Biochemist: What are we starting from?
The target, a DUF7693 domain-containing protein from Pseudomonas: MTPTGETLFLQTNPPTQPRPALSAREVCQILRDAALQTRHLQCLDTRSPVQVDIEGWRLTLDFDGKHLRHCQSCVCPAGREGLFEDWQRYGTDPVSLLSTWELAQIERLLSEGCRST
The starting nanobody, numbered sequentially rather than by an antibody scheme: QVQLVESGGGLVQPGGSLRLSCVASGFTLSNVFSNWFRQAPGKEREFVAGVFDIGGPTYYADSVKGRFTVSRDDAKNTVYLQMNSLKPEDTGVYYCKRVDMYLGKALWGQGTQVTVSS

A model of the two together, with the target as the first chain:
Amino acid sequence: MTPTGETLFLQTNPPTQPRPALSAREVCQILRDAALQTRHLQCLDTRSPVQVDIEGWRLTLDFDGKHLRHCQSCVCPAGREGLFEDWQRYGTDPVSLLSTWELAQIERLLSEGCRST
Amino acid sequence: QVQLVESGGGLVQPGGSLRLSCVASGFTLSNVFSNWFRQAPGKEREFVAGVFDIGGPTYYADSVKGRFTVSRDDAKNTVYLQMNSLKPEDTGVYYCKRVDMYLGKALWGQGTQVTVSS
């Protein structure tokens, strides 16, 4: 037995293994739906990082006004969350999983919808 | 030094009520998703309820909807969980979790025990 199995899971409360977090792929699909406009993206907060709502999914996005770099966090309608610190463990985030076209569409939507006015 | 402290747990009979509090100290709460989890012995931790800060939506697990209410008092830097119509399956350690939505990082409290038993 390696110490990585049972010893690493012998953490006291608070637990380190919460209920299933949102995977990067789950959140990427929500962004993909917004890029295809099959779900509506509404900007809630225009300062960087921006906050958006995609039909009940709340996302915080690292968008500098032109380029979308990362998804910092997401909460789904059921209250499950996905966090940058967790996705980063696996070297991924939802934005990195988008195609070039999908990313361009999201950047356009953010540029048009999250302008501070 | 940022800390989360839960309180208000205890032993209660089925059908009873408890109110849990989670007080944050050492930071300003902005763009924070505050939520409650619970864990029974030998089981995985499960989501119970969550609330965004200012005017944001609330969220509930199906098993507690209609019985539990999450709320906050921003002036006191406190999040509450009002638990009514308690059942034995609500027994467990209840944890407060606060998520900085901008940094994508979470902080946990140490938990408060809730025991519902006849």

Structural biologist: Every structure and binding effect here is inferred by computation, not observed. The nanobody lies across several target strands. Its Phe33, Phe52, Tyr59 and Met101 gather around the target's Val75, and its Lys97 forms a salt bridge with the target's Glu81. The CDR3 backbone hydrogen-bonds to the target's Gln72, Ser73 and Glu85.

Biochemist: What happens with tyrosine in place of the binder's Phe52, in CDR2, and isoleucine in place of Gly104, in CDR3?

Structural biologist: Predicted binding is far weaker, so the start remains our working design. Phe52 rests against the target's Arg58 and Val75, and Gly104 bonds backbone to backbone with its Glu85. The variant has no reliable placement; a branched side chain may crowd that close backbone approach.

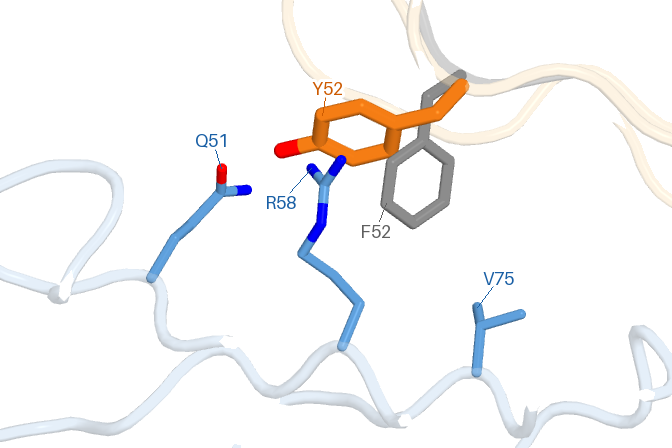
Tyrosine in place of Phe52, overlaid on the earlier pose near Gln51, Arg58 and Val75, with the old side chain gray, the new orange and target residues blue. Here and below, any dashes link polar atoms that lie close in one sampled model; the text follows the consensus of the predictions, so the two can differ.

Biochemist: And asparagine in place of Tyr102, in CDR3?

Structural biologist: That is predicted to strengthen binding, and it becomes the working design. Asparagine gives up tyrosine's contacts with the target's Asp45, Gln51 and Thr60, keeping Pro49 and the backbone bond to Gln72. The pose shifts: the binder's Arg45 leaves the target's Pro15, while its Asn31 gains a hydrogen bond to Thr60. The smaller residue may allow better seating.

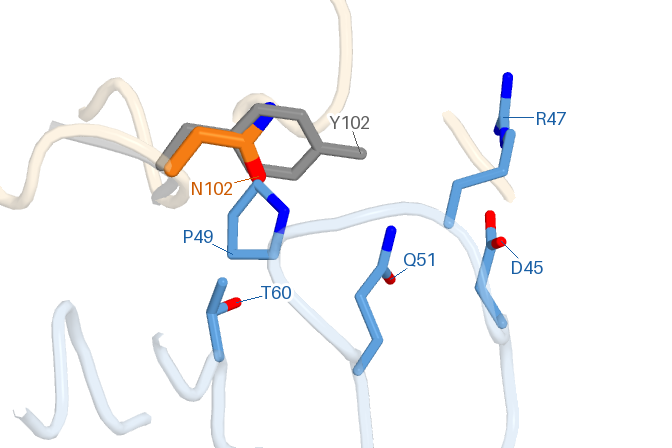
Asparagine in place of Tyr102, with the target's Asp45, Pro49, Gln51 and Thr60.

Biochemist: What about leucine in place of Asn31, in CDR1, with methionine in place of Gly104?

Structural biologist: A large predicted loss, and no dependable pose. Leucine cannot make Asn31's side-chain hydrogen bond to the target's Thr60, and methionine might disturb Gly104's backbone pairing with its Phe84 and Glu85. Either could be responsible.

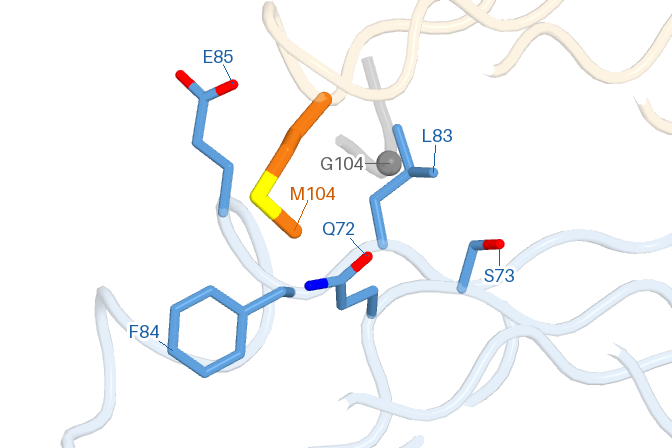
Methionine in place of Gly104, by the target's Leu83, Phe84 and Glu85.

Biochemist: Suppose we put tyrosine in place of Phe33, in CDR1, and aspartate in place of Gly55, in CDR2?

Structural biologist: The pair is predicted to stabilize the complex, and both are carried forward. In a shifted pose, Tyr33 retains the target's Val75, reaches Glu81 and hydrogen-bonds to the Gly79 backbone. Asp55 keeps glycine's backbone bond to the target's Arg58. The added hydroxyl is a plausible cause, though neither replacement is tested alone.

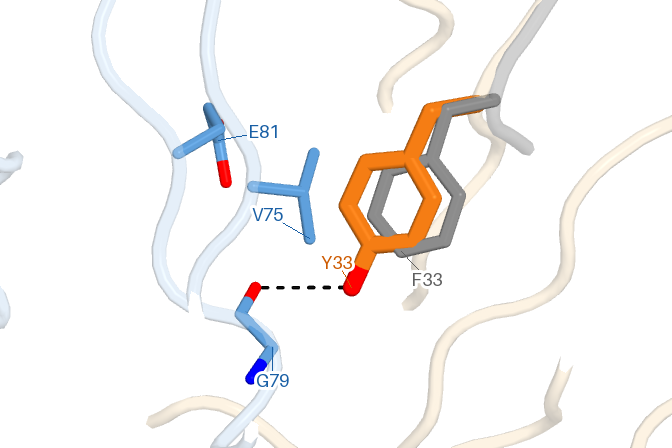
Tyrosine in place of Phe33, with the target's Val75, Gly79 and Glu81.

Biochemist: How does serine in place of Met101, in CDR3, fare?

Structural biologist: It is predicted to weaken binding greatly. The backbone bond to the target's Ser73 survives, but methionine's packing against Ser73 and Val75 disappears. Serine is probably too short and polar to cover that surface.

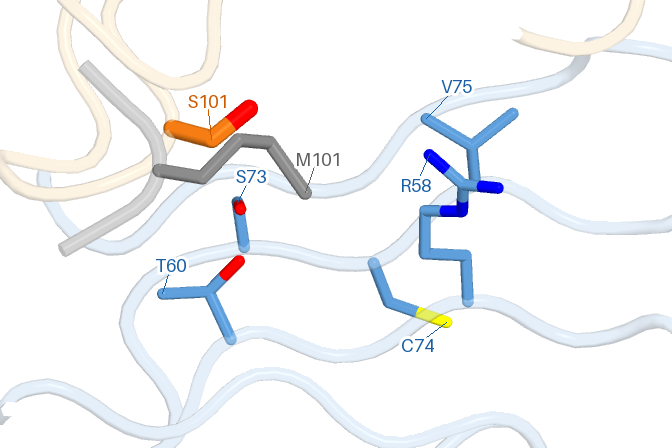
Serine in place of Met101, near the target's Ser73, Cys74 and Val75.

Biochemist: And arginine in place of Tyr59, in CDR2, plus glutamate in place of Val99, in CDR3?

Structural biologist: That variant is much less likely to bind, by the model, and finds no convincing pose. Tyr59 covers the target's Val75, Pro77, Ala78 and Gly79, while Val99 touches its Glu81 and Leu83. Charges may suit neither site, particularly an acid beside Glu81.

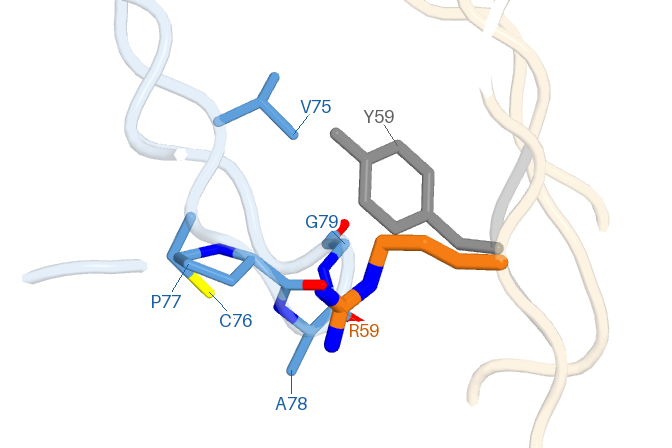
Arginine in place of Tyr59, overlaid on the earlier pose by the target's Val75, Pro77 and Gly79.

Biochemist: What of methionine in place of Phe52, serine in place of Asp53 and tyrosine in place of Asn102?

Structural biologist: Predicted binding is weaker. Met52 holds the target's Arg58 but loses Val75, and position 53 makes no stable contact either way. Tyr102 regains the target's Asp45 and Thr60, yet it was already the less favored residue on its own, so extra contacts need not help.

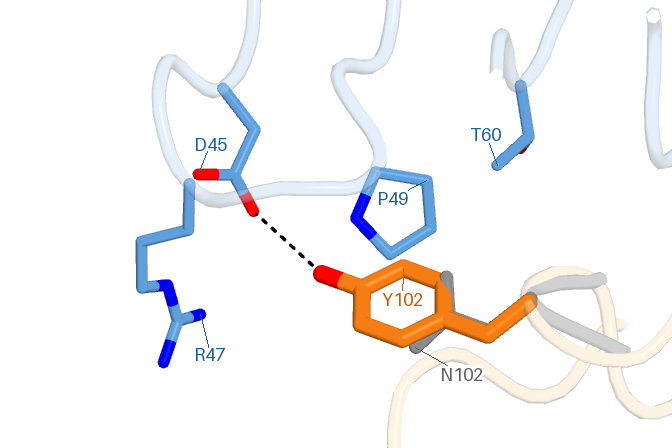
Tyrosine in place of Asn102, with the target's Asp45, Pro49 and Thr60.

Biochemist: Now take lysine in place of Asn35, phenylalanine in place of Asn102 and asparagine in place of Lys105.

Structural biologist: Together they are predicted to destabilize the complex severely. Lys35, in CDR1, turns a hydrogen bond with the target's Glu81 into a salt bridge and bonds to the Gly79 backbone. Phe102 and Asn105 keep their predecessors' contacts, though the binder's Ala106 loses its backbone bond to the target's Glu85. These contacts hardly explain so large a drop.

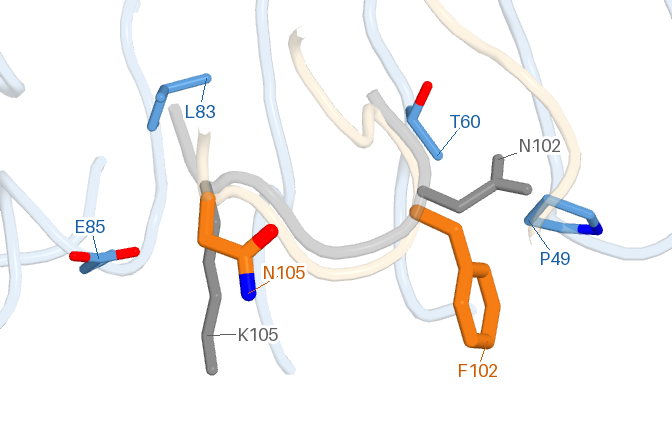
Phenylalanine in place of Asn102 and asparagine in place of Lys105, near the target's Pro49 and Glu85.

Biochemist: What does serine in place of Tyr59 do?

Structural biologist: It brings a predicted loss. Where the ring covered the target from Val75 to Gly79, serine only grazes Pro77 and Gly79. The pose moves and the binder's Tyr33 loses its bond to Gly79, suggesting that one ring helps position the other.

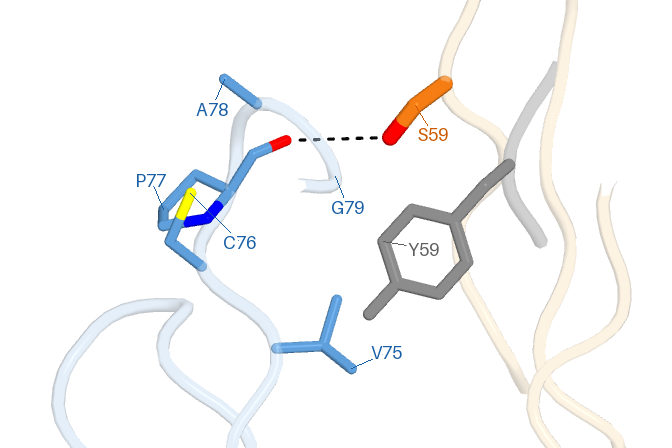
Serine in place of Tyr59, with the target's Val75, Pro77, Ala78 and Gly79.

Biochemist: And serine in place of Asp55, with arginine in place of Gly104?

Structural biologist: Predicted binding is much weaker, with no trustworthy pose. Asp55 holds the target's Arg58 through its backbone, which serine could also offer. I therefore suspect the bulky arginine, where the binder meets the target's Phe84 and Glu85.

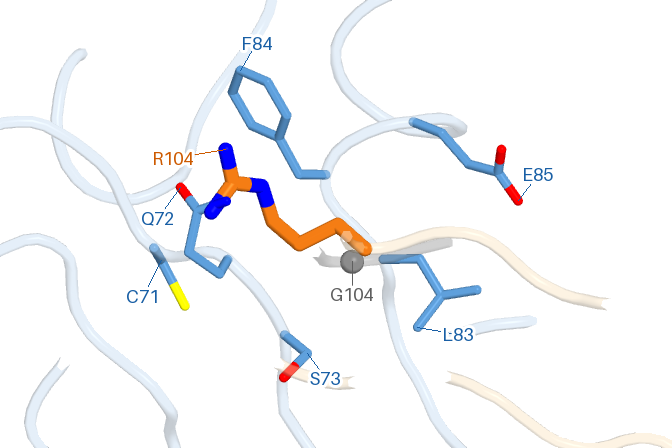
Arginine in place of Gly104, overlaid on the earlier pose by the target's Phe84 and Glu85.

Biochemist: How about tryptophan in place of Tyr33?

Structural biologist: The predicted loss is large. Tryptophan still touches the target's Val75 and Glu81, even hydrogen-bonding to the latter, but abandons Gly79. The pose shifts and the binder's Tyr59 comes off Val75, so the larger ring seems to disrupt the shared packing.

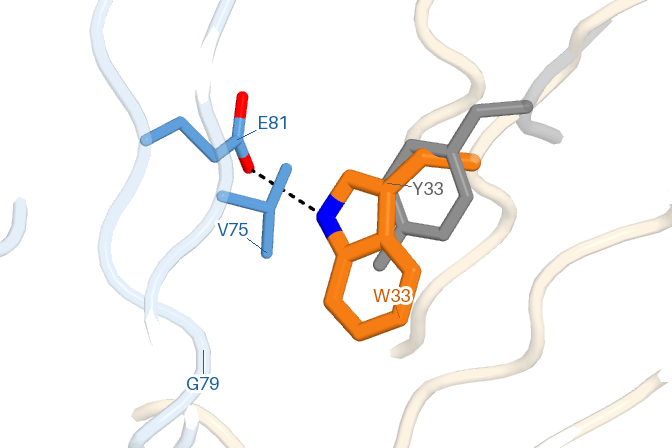
Tryptophan in place of Tyr33, with the target's Val75, Gly79 and Glu81.

Biochemist: Consider glycine in place of Asn31, tyrosine in place of Asn35 and alanine in place of Gly104.

Structural biologist: By the model, this is far less likely to bind, and its placement is uncertain. The asparagines that hydrogen-bond to the target's Thr60 and Glu81 are gone. Even a methyl group may be unwelcome at 104, but this combination cannot establish that.

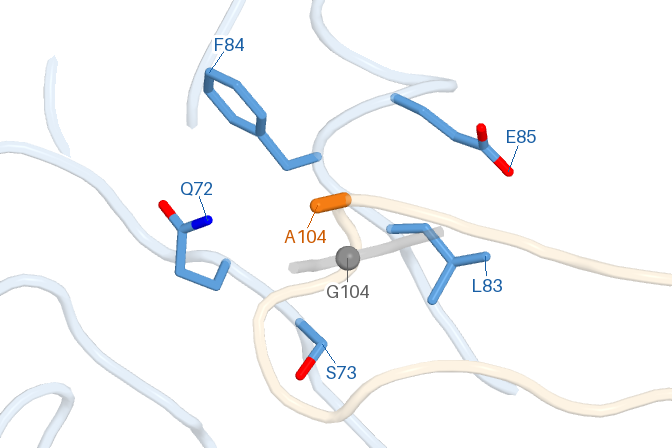
Alanine in place of Gly104, overlaid on the earlier pose by the target's Leu83, Phe84 and Glu85.

Biochemist: And tryptophan in place of Phe52?

Structural biologist: Predicted binding is essentially unchanged, and the working design keeps phenylalanine. Both rings lie against the target's Arg58 and Val75, so the site apparently has room for extra bulk without rewarding it.

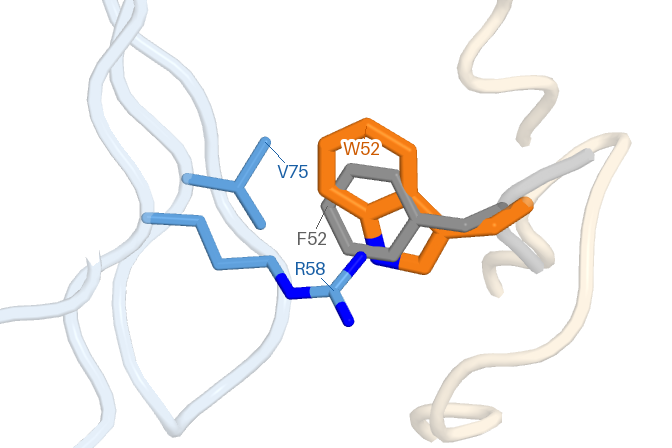
Tryptophan in place of Phe52, with the target's Arg58 and Val75.

Biochemist: What about glutamate in place of Phe52 and arginine in place of Lys105?

Structural biologist: They are predicted to weaken binding sharply, leaving no credible pose. Arginine preserves the positive charge beside the target's Glu85, which makes glutamate the likelier cause. It might pair with the target's Arg58, but is a poor partner for the nonpolar Val75.

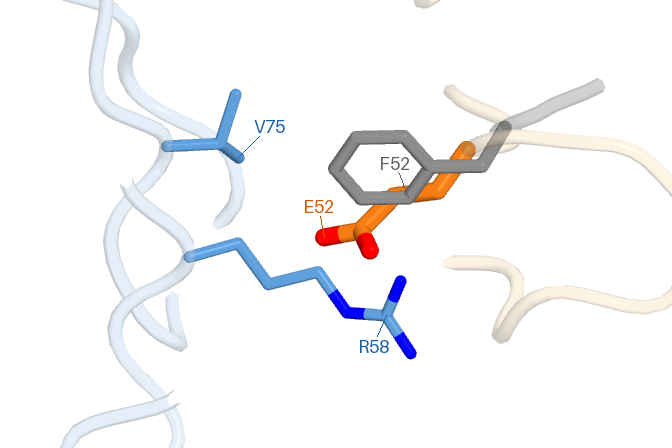
Glutamate in place of Phe52, overlaid on the earlier pose by the target's Arg58 and Val75.

Biochemist: Take leucine in place of Phe52, asparagine in place of Gly56 and arginine in place of Leu103.

Structural biologist: Predicted binding is stronger, and all three enter the working design. Leu52 keeps the target's Arg58 and Val75. Asn56 loses glycine's faint touch on Arg58, and Arg103, like leucine, just brushes the target's Gln72 and Phe84. The binder's Ile54 gains a backbone bond to Arg58, so CDR2 may settle better, but no single replacement can take the credit.

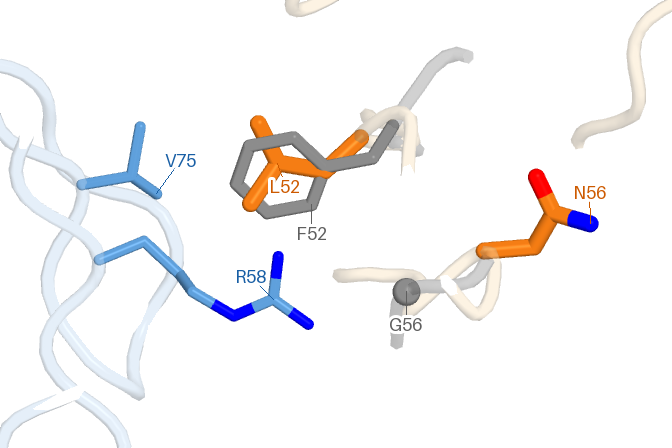
Leucine in place of Phe52 and asparagine in place of Gly56, by the target's Arg58 and Val75.

Biochemist: And aspartate in place of Ser30, in CDR1?

Structural biologist: Predicted binding stays about level, so serine remains. Neither residue makes lasting contact with the target, which probably explains the indifference.

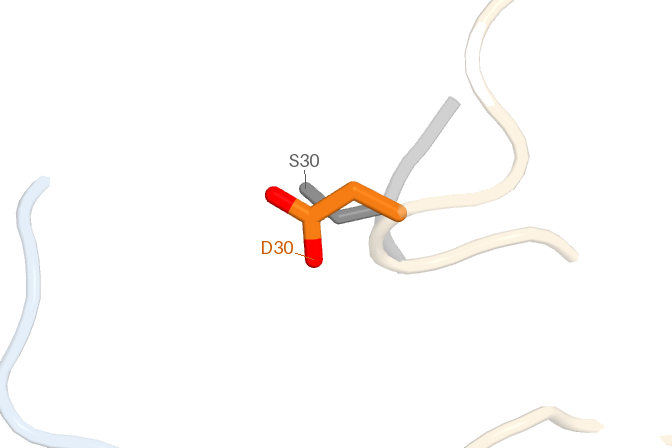
Aspartate in place of Ser30, with the old binder overlaid on the new pose and no target residue close enough to draw.

Biochemist: What happens with tyrosine in place of Met101 and glutamine in place of Gly104?

Structural biologist: A steep predicted loss follows, without a reliable pose. A rigid ring may not fit where methionine lies on the target's Ser73 and Val75, and glutamine could disturb the backbone bond to its Glu85.

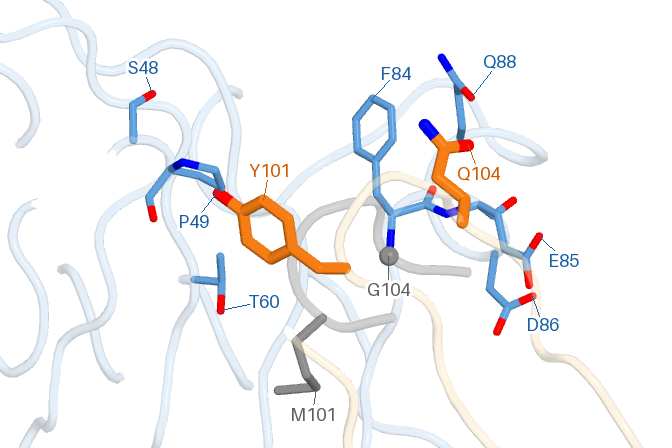
Tyrosine in place of Met101 and glutamine in place of Gly104, overlaid on the earlier pose near the target's Thr60, Phe84 and Glu85.

Biochemist: Which design is best overall?

Structural biologist: The one carrying Tyr33, Leu52, Asp55, Asn56, Asn102 and Arg103. Its predicted binding is far stronger than the start's, and its interface is modelled with confidence.
Its sequence: QVQLVESGGGLVQPGGSLRLSCVASGFTLSNVYSNWFRQAPGKEREFVAGVLDIDNPTYYADSVKGRFTVSRDDAKNTVYLQMNSLKPEDTGVYYCKRVDMNRGKALWGQGTQVTVSS

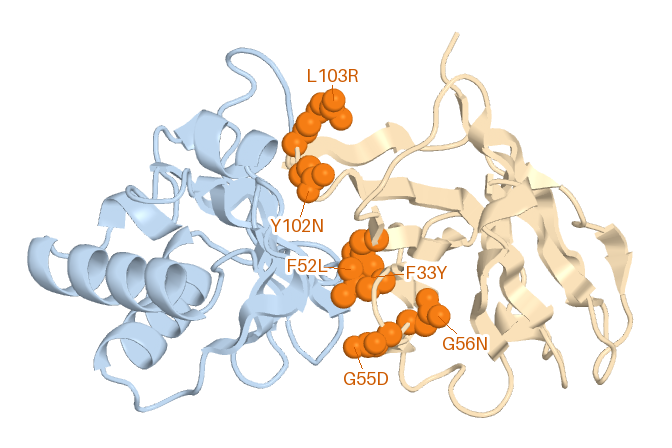
The final complex, with the target pale blue, the binder pale orange and side chains that differ from the start as orange spheres.

Biochemist: So what does this target want from a binder?

Structural biologist: The predictions favor nonpolar cover around the target's Val75: methionine at binder position 101, tyrosine at 59, leucine, phenylalanine or tryptophan at 52, and tyrosine at 33, which also bonds to the target's Gly79. They prefer asparagine to tyrosine at 102. The best design also keeps Asn31 bonded to the target's Thr60, Lys97 paired with its Glu81, and the CDR3 backbone bonded to its Gln72, Ser73 and Glu85.

They argue against serine at 59 or 101, tryptophan at 33 and, less certainly, charges at 52, 59 or 99. Glycine looks safest at 104: every variant replacing it lacks a dependable pose, although each also carries another change.